# Interface chemistry of a minibinder against a cytochrome c domain-containing protein

The surface covered by the binder is largely helical, with acidic side chains lying between patches of leucine and a partly hydrophobic loop. It belongs to a cytochrome c domain-containing protein from Sphingomonadaceae, and the 92-residue minibinder meets it mainly through its third helix. All structures and changes in binding described here are predictions, not measurements.

Target sequence: MAHQASRAYKLQLSDAGMQLFLNDHCRLCHLVGDLLSYGSTLFVAVHLLHLCPGEEMANALLDPELHQLGGRKIRHVGTSRILSDLVQSIAAEIETAGVIYSSPQVWKIFLAALLHMRDAEDVLILRSYHLMLDKIKRSAR

Starting binder sequence: MPSPLERLFREYQPDLVARGAQGDAAALAFYAELRRARTRAFHRGETAEYERLKREQKGFIYEAAKREARREGVEEMEGMTLDDFIRRFPKF

The predicted pose of the binder on its target:
Amino acid sequence: MAHQASRAYKLQLSDAGMQLFLNDHCRLCHLVGDLLSYGSTLFVAVHLLHLCPGEEMANALLDPELHQLGGRKIRHVGTSRILSDLVQSIAAEIETAGVIYSSPQVWKIFLAALLHMRDAEDVLILRSYHLMLDKIKRSAR
Amino acid sequence: MPSPLERLFREYQPDLVARGAQGDAAALAFYAELRRARTRAFHRGETAEYERLKREQKGFIYEAAKREARREGVEEMEGMTLDDFIRRFPKF
């Protein structure tokens, strides 16, 4: 219980970023048929991005639309150690791929993940959700 | 030691396409669609289309890089073909 609620990330979103997050979240909830936390949506998005090789993850960070998704609307979204570790793995794999010469910023990884999720097929989203549940279940033991 | 061109790209890497497009919204929309089409082709296992889109995207990046290098007075890219660019910066 404390592990799921012990961490939060401050997302700073534009109106467009808010719409992206809400649309991804509503889509995930409909696919699962349940009321899910916003943190679940962020985890699924990040996990979906991590299914790509480092070159493709880096390519997602080069999307010009990312420029329009950050802004002044502040939302604190629950995260976890597992999600934080996954984000660090993504950053390291992007850096190793060498497409981006500096370590990518965490806020860009989250926004790129949400864009990636928007374009993903339903079956991949559901698969990532079930893999997320498995990872959480294993870490609780 | 990194060359002037390598230092320039390191500084601008996340924004290179936007800077090279010089406010051309149609060019930015075209690039965004190339990037997304590449992602779709990857997930669908469409290898020939994926490779074609990757090269087309690198062509767009190459033209943006040439404009940015020219704007910054870095002459290293003069005479550099797309194939030269890909060979030197294979990871773009």

Each candidate makes one or two swaps in the reference, the best binder so far, and is compared with it.

## The third helix and its flanking contacts

The first candidate, T39R, replaces a third-helix threonine that only grazes target Asn59 and His116. With this swap, the binder is expected to bind about as tightly, and the reference stands. Arg39 forms salt bridges with target Asp63 and Asp119, but the nearby positive charge of target Arg118 may offset them.

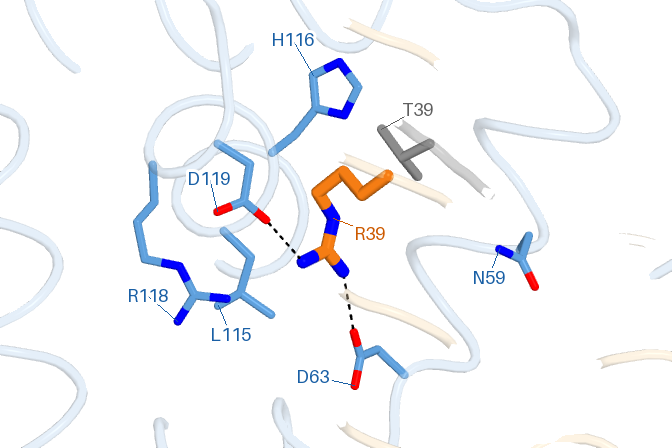
T39R near target Asp63, Arg118 and Asp119, with the old side chain gray, the new one orange and target residues blue. These views use one predicted model apiece and draw its polar contacts as dashes; the text counts only contacts that most of the models share.

F9L and Y31N alter a first-helix phenylalanine that brushes target Tyr101 and a third-helix tyrosine resting on target Pro64. Their predicted effect on binding is unfavorable. Leu9 has no stable contact and Asn31 scarcely reaches the proline, so lost aromatic packing is a plausible cause.

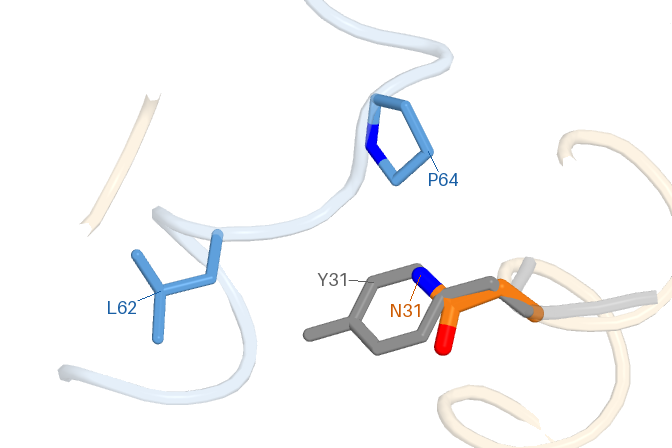
Y31N beside target Leu62 and Pro64.

R10G removes a first-helix side chain lying against target Tyr101, while R36H replaces an arginine paired with target Asp63 and Glu65. Computed affinity falls relative to the reference. The complex cannot be modelled reliably, so contacts offer no explanation.

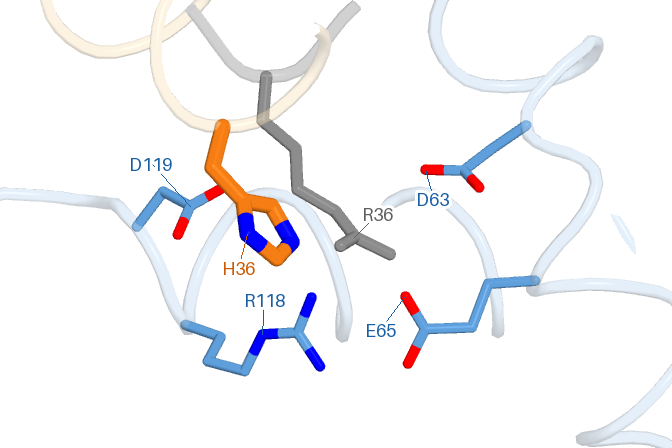
R36H with target Asp63, Glu65, Arg118 and Asp119.

Q13I changes a loop glutamine that hydrogen-bonds to the backbone of target Val99 and touches Ile100, and R36K changes the same charge-paired arginine. The binder is expected to bind about as tightly, and neither swap is kept. Ile13 lies against target Leu62 and Val99, and Lys36 against target Asp119. New contacts may compensate for the polar ones lost.

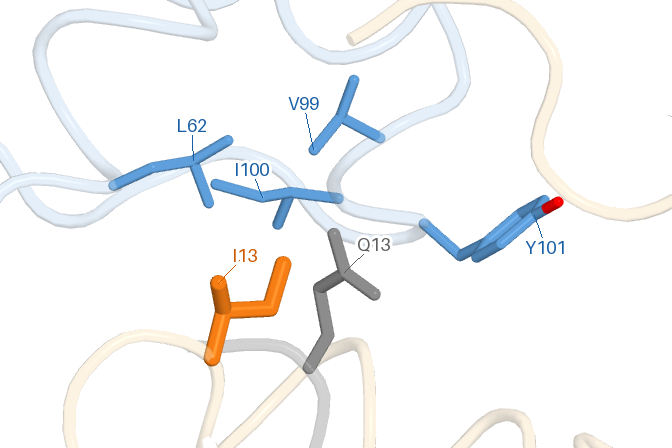
Q13I among target Leu62, Val99, Ile100 and Tyr101.

## The middle and far end of the third helix

F42R replaces a ring resting on target Pro53, and K58R a fourth-helix lysine that hardly reaches target Glu55. The modelled effect on binding is unfavorable. Arg42 keeps the proline contact and hydrogen-bonds to the backbone of target Leu51, but binder His43 loses its hold on target His116, which may outweigh that gain.

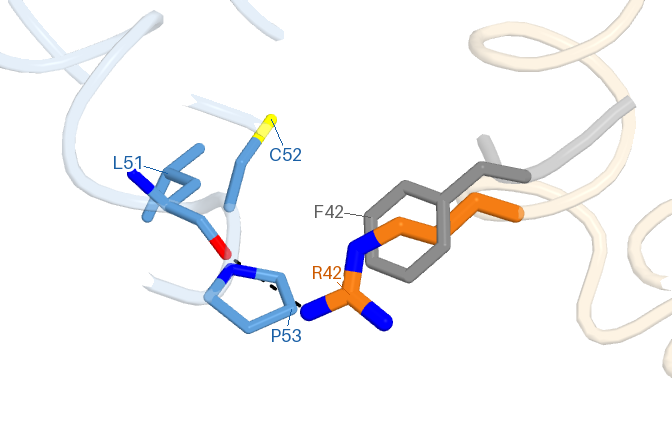
F42R beside target Leu51, Cys52 and Pro53.

The next candidate combines T39R, at the lightly engaged threonine, with H43Y, at a histidine that hydrogen-bonds to target His116 and touches Leu124. Predicted affinity rises greatly, and this becomes the reference. Arg39 again bridges target Asp63 and Asp119, now also lying along Leu115 and His116. Tyr43 retains the histidine's partners, adds packing against target Leu48 and Ala120, and hydrogen-bonds to the Leu48 backbone. Its longer, hydroxyl-tipped side chain seems suited to a hydrophobic patch with an accessible backbone group. Since T39R alone changes little, the tyrosine appears necessary for the gain, though the two may cooperate.

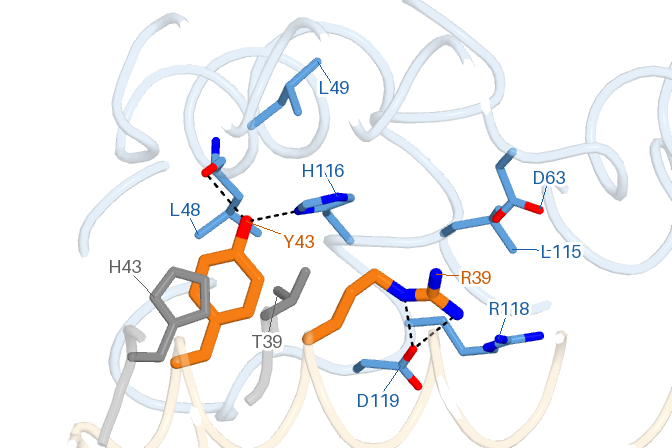
H43Y and T39R with target Leu48, Asp63, His116 and Asp119.

R40N and F42H replace an arginine now paired with target Asp119 and a phenylalanine covering target Leu51, Cys52 and Pro53. With both, the binder is expected to bind far less tightly. Asn40 scarcely meets the aspartate, and His42 keeps only the proline. Lost charge, lost hydrophobic cover or both could be responsible.

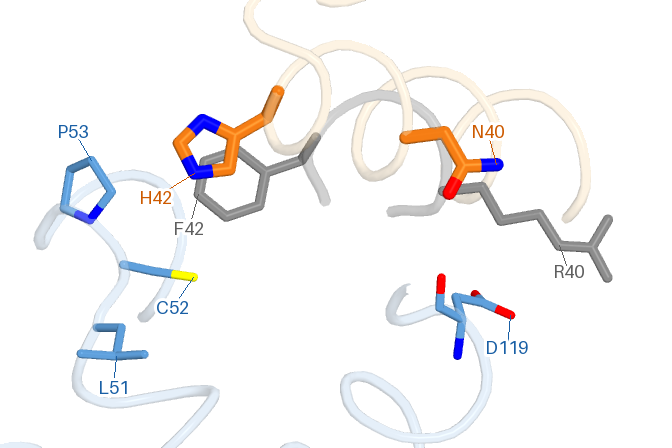
F42H and R40N with target Leu51, Cys52, Pro53 and Asp119.

R35E reverses the charge of a residue that forms a salt bridge with target Asp63 and hydrogen-bonds to target Asn59. Its predicted effect is strongly unfavorable. Glu35 loses these interactions and puts a negative charge beside the aspartate, probably turning attraction into repulsion.

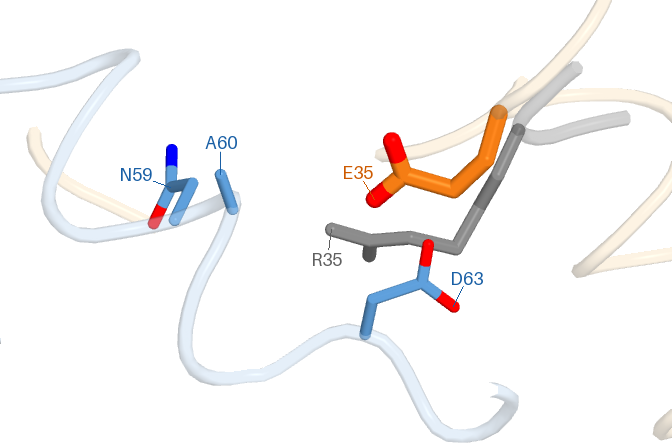
R35E near target Asn59, Ala60 and Asp63.

A18Y enlarges a second-helix alanine that grazes target Pro64, while R39V removes the arginine spanning target Asp63 and Asp119. Computed affinity drops far below that of the reference. Tyr18 gains packing against target Pro64 and His67, but Val39 makes only glancing contacts. The missing salt bridges are a likely cause, although the swaps are not separated here.

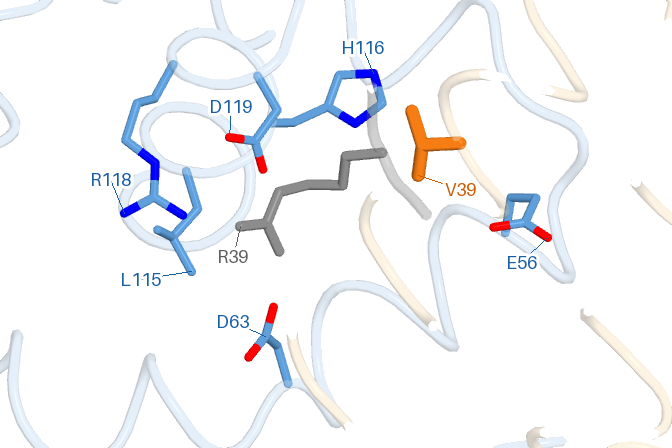
R39V with target Glu56, Asp63, His116 and Asp119.

R44Q neutralizes an arginine that lies against target Glu121 and pairs with its charge. The binder is expected to bind much less tightly. Gln44 still touches the glutamate but cannot form a salt bridge, suggesting that charge matters more here than contact alone.

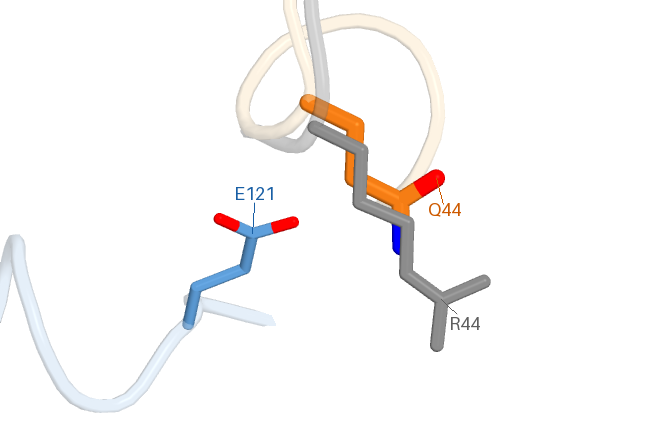
R44Q beside target Glu121.

R10Q and R44Y replace the arginines that meet target Tyr101 and Glu121, respectively. The modelled effect is strongly unfavorable. Gln10 only brushes target Ser102, and Tyr44 rests on the glutamate without pairing with it. This fits a need for positive charge at binder position 44, though R10Q may contribute.

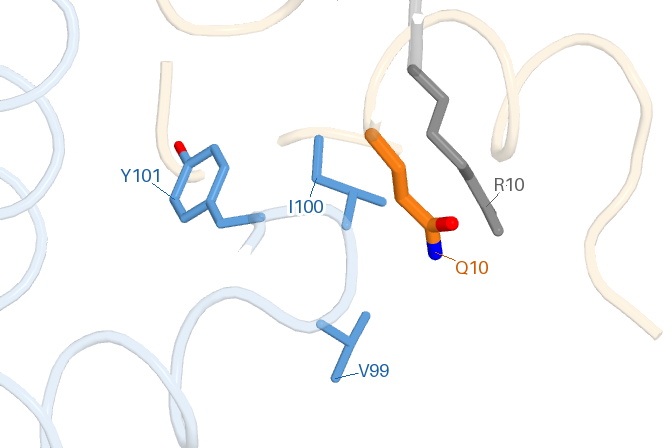
R10Q near target Val99, Ile100 and Tyr101.

## The loop after the first helix

P14D replaces a loop proline in marginal contact with target Leu62, His67 and Lys108. Predicted affinity increases, and the swap joins T39R and H43Y in the reference. Asp14 forms a salt bridge with target Lys108 while other contacts stay unchanged, so the gain probably comes from matching a basic spot on an otherwise mostly acidic site.

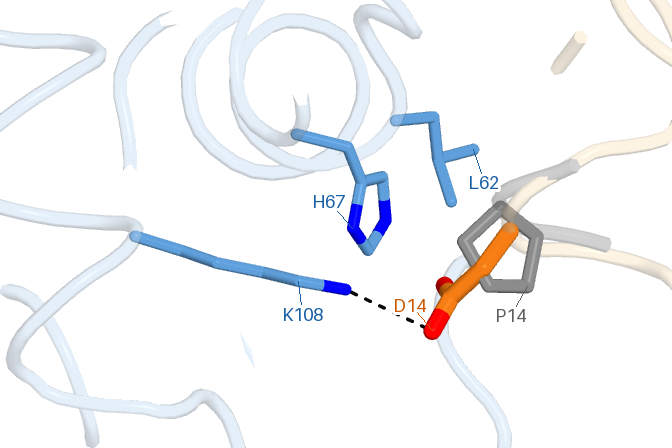
P14D with target Leu62, His67 and Lys108.

## The central contacts and the periphery

R35N and R39K alter the arginines that share target Asp63, the latter also pairing with target Asp119. With these swaps, the binder is expected to bind far less tightly. Asn35 hydrogen-bonds to target Asn59 and Asp63, and Lys39 pairs only with Asp119. Neither forms a salt bridge with Asp63, which may explain the decline.

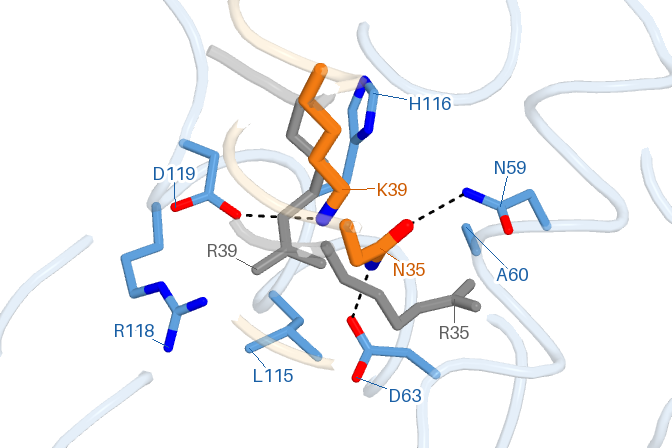
R39K and R35N with target Asn59, Asp63 and Asp119.

F42R and Y43H replace the rings lying on target Leu51 and Cys52 and on target Leu48, His116, Ala120 and Leu124, respectively. Their predicted effect is strongly unfavorable. Arg42 shifts to target Pro53, and His43 no longer reaches target Leu48. Poorer coverage of the leucines is a reasonable explanation, with each swap's share unknown.

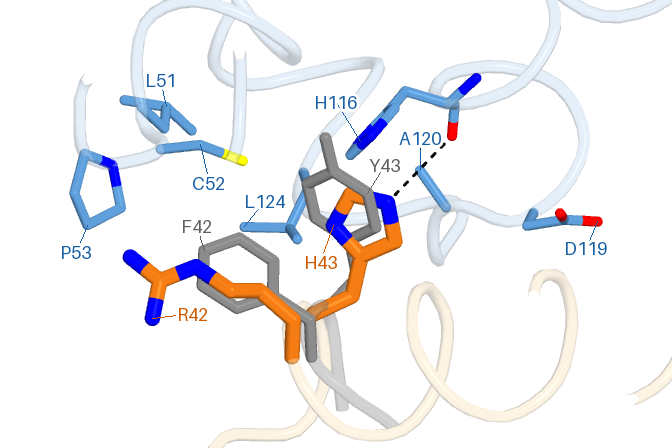
Y43H and F42R with target Leu51, Pro53, His116 and Leu124.

T47E changes a fourth-helix threonine with no lasting target contact, and F92Q the terminal phenylalanine, which grazes target Asn59. Computed affinity roughly matches that of the reference, which is retained. Neither new residue gains a contact, consistent with both lying outside the main interface.

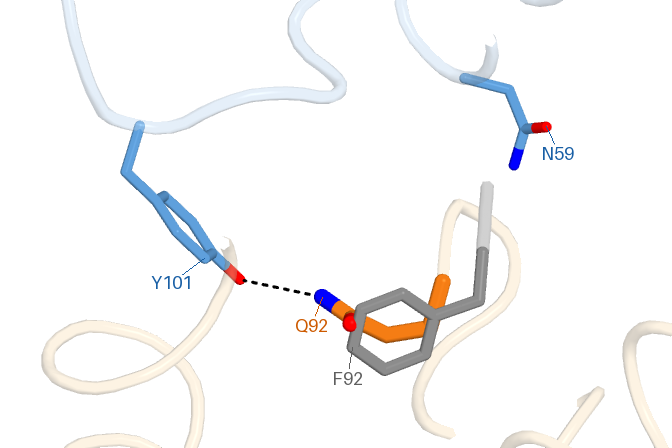
F92Q with target Asn59 and Tyr101.

R39L puts a hydrophobic residue in place of the arginine bridging target Asp63 and Asp119. The binder is expected to bind much less tightly. Leu39 still lies against target His116 and Asp119, so packing apparently cannot substitute for the salt bridges in this reference.

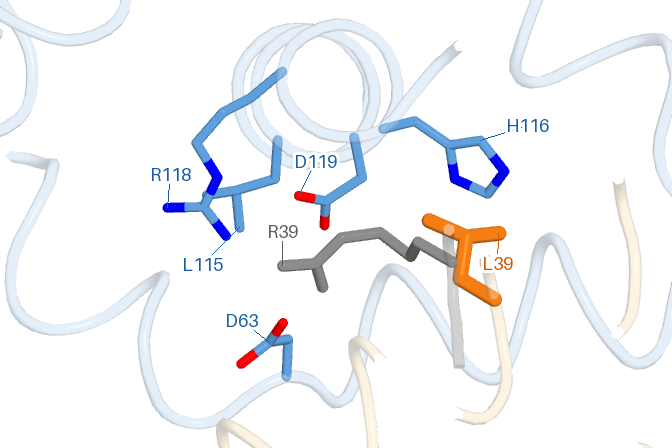
R39L among target Asp63, His116 and Asp119.

R39Q exchanges the same bridging arginine for a neutral, polar residue. The modelled effect is strongly unfavorable. Gln39 hydrogen-bonds to target His116 but pairs with neither aspartate. Because arginine offers no clear advantage over threonine in the starting binder, its value probably depends on its surroundings, particularly binder Tyr43.

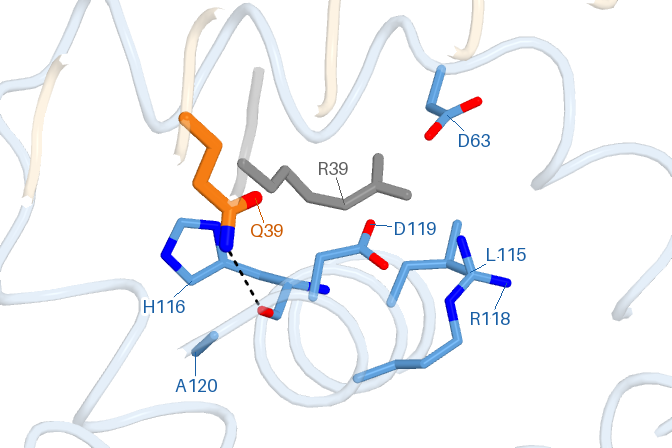
R39Q among target Asp63, His116, Asp119 and Ala120.

## The interface as a whole

The best design carries P14D, T39R and H43Y. It is predicted to bind far more tightly than the starting binder, and its interface is modelled with confidence.

Final binder sequence: MPSPLERLFREYQDDLVARGAQGDAAALAFYAELRRARRRAFYRGETAEYERLKREQKGFIYEAAKREARREGVEEMEGMTLDDFIRRFPKF

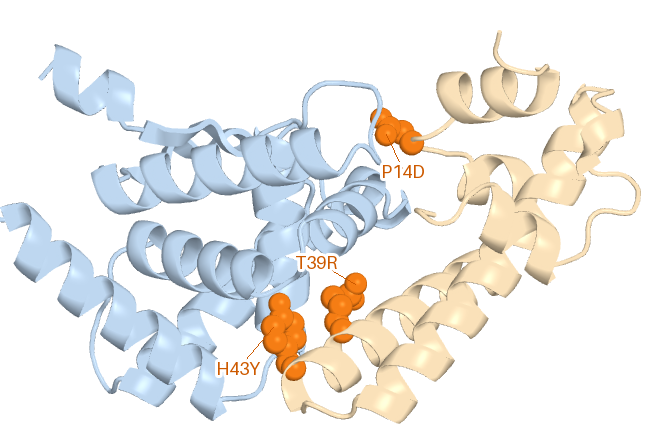
The final complex, with the target pale blue, the binder pale orange and the side chains changed by P14D, T39R and H43Y as orange spheres.

The predictions favor a binder helix that presents arginines to the target's acidic residues: Arg35 to target Asp63, Arg39 to target Asp63 and Asp119, and Arg44 to target Glu121. Alongside Arg39 they favor Tyr43, which reaches target Leu48 with both packing and a hydrogen bond, and in the binder loop they favor an acidic residue at position 14, opposite target Lys108. Binder Arg10, Tyr31, Arg40 and Phe42 also seem worth keeping, although that evidence comes only from paired swaps.

The changes to avoid, on these predictions, are an acid at binder position 35, a neutral residue at 44, and a neutral residue at 39 once Tyr43 is present. More tentatively, the predictions favor keeping the rings at 42 and 43 over more polar replacements that leave the target's leucines less well covered.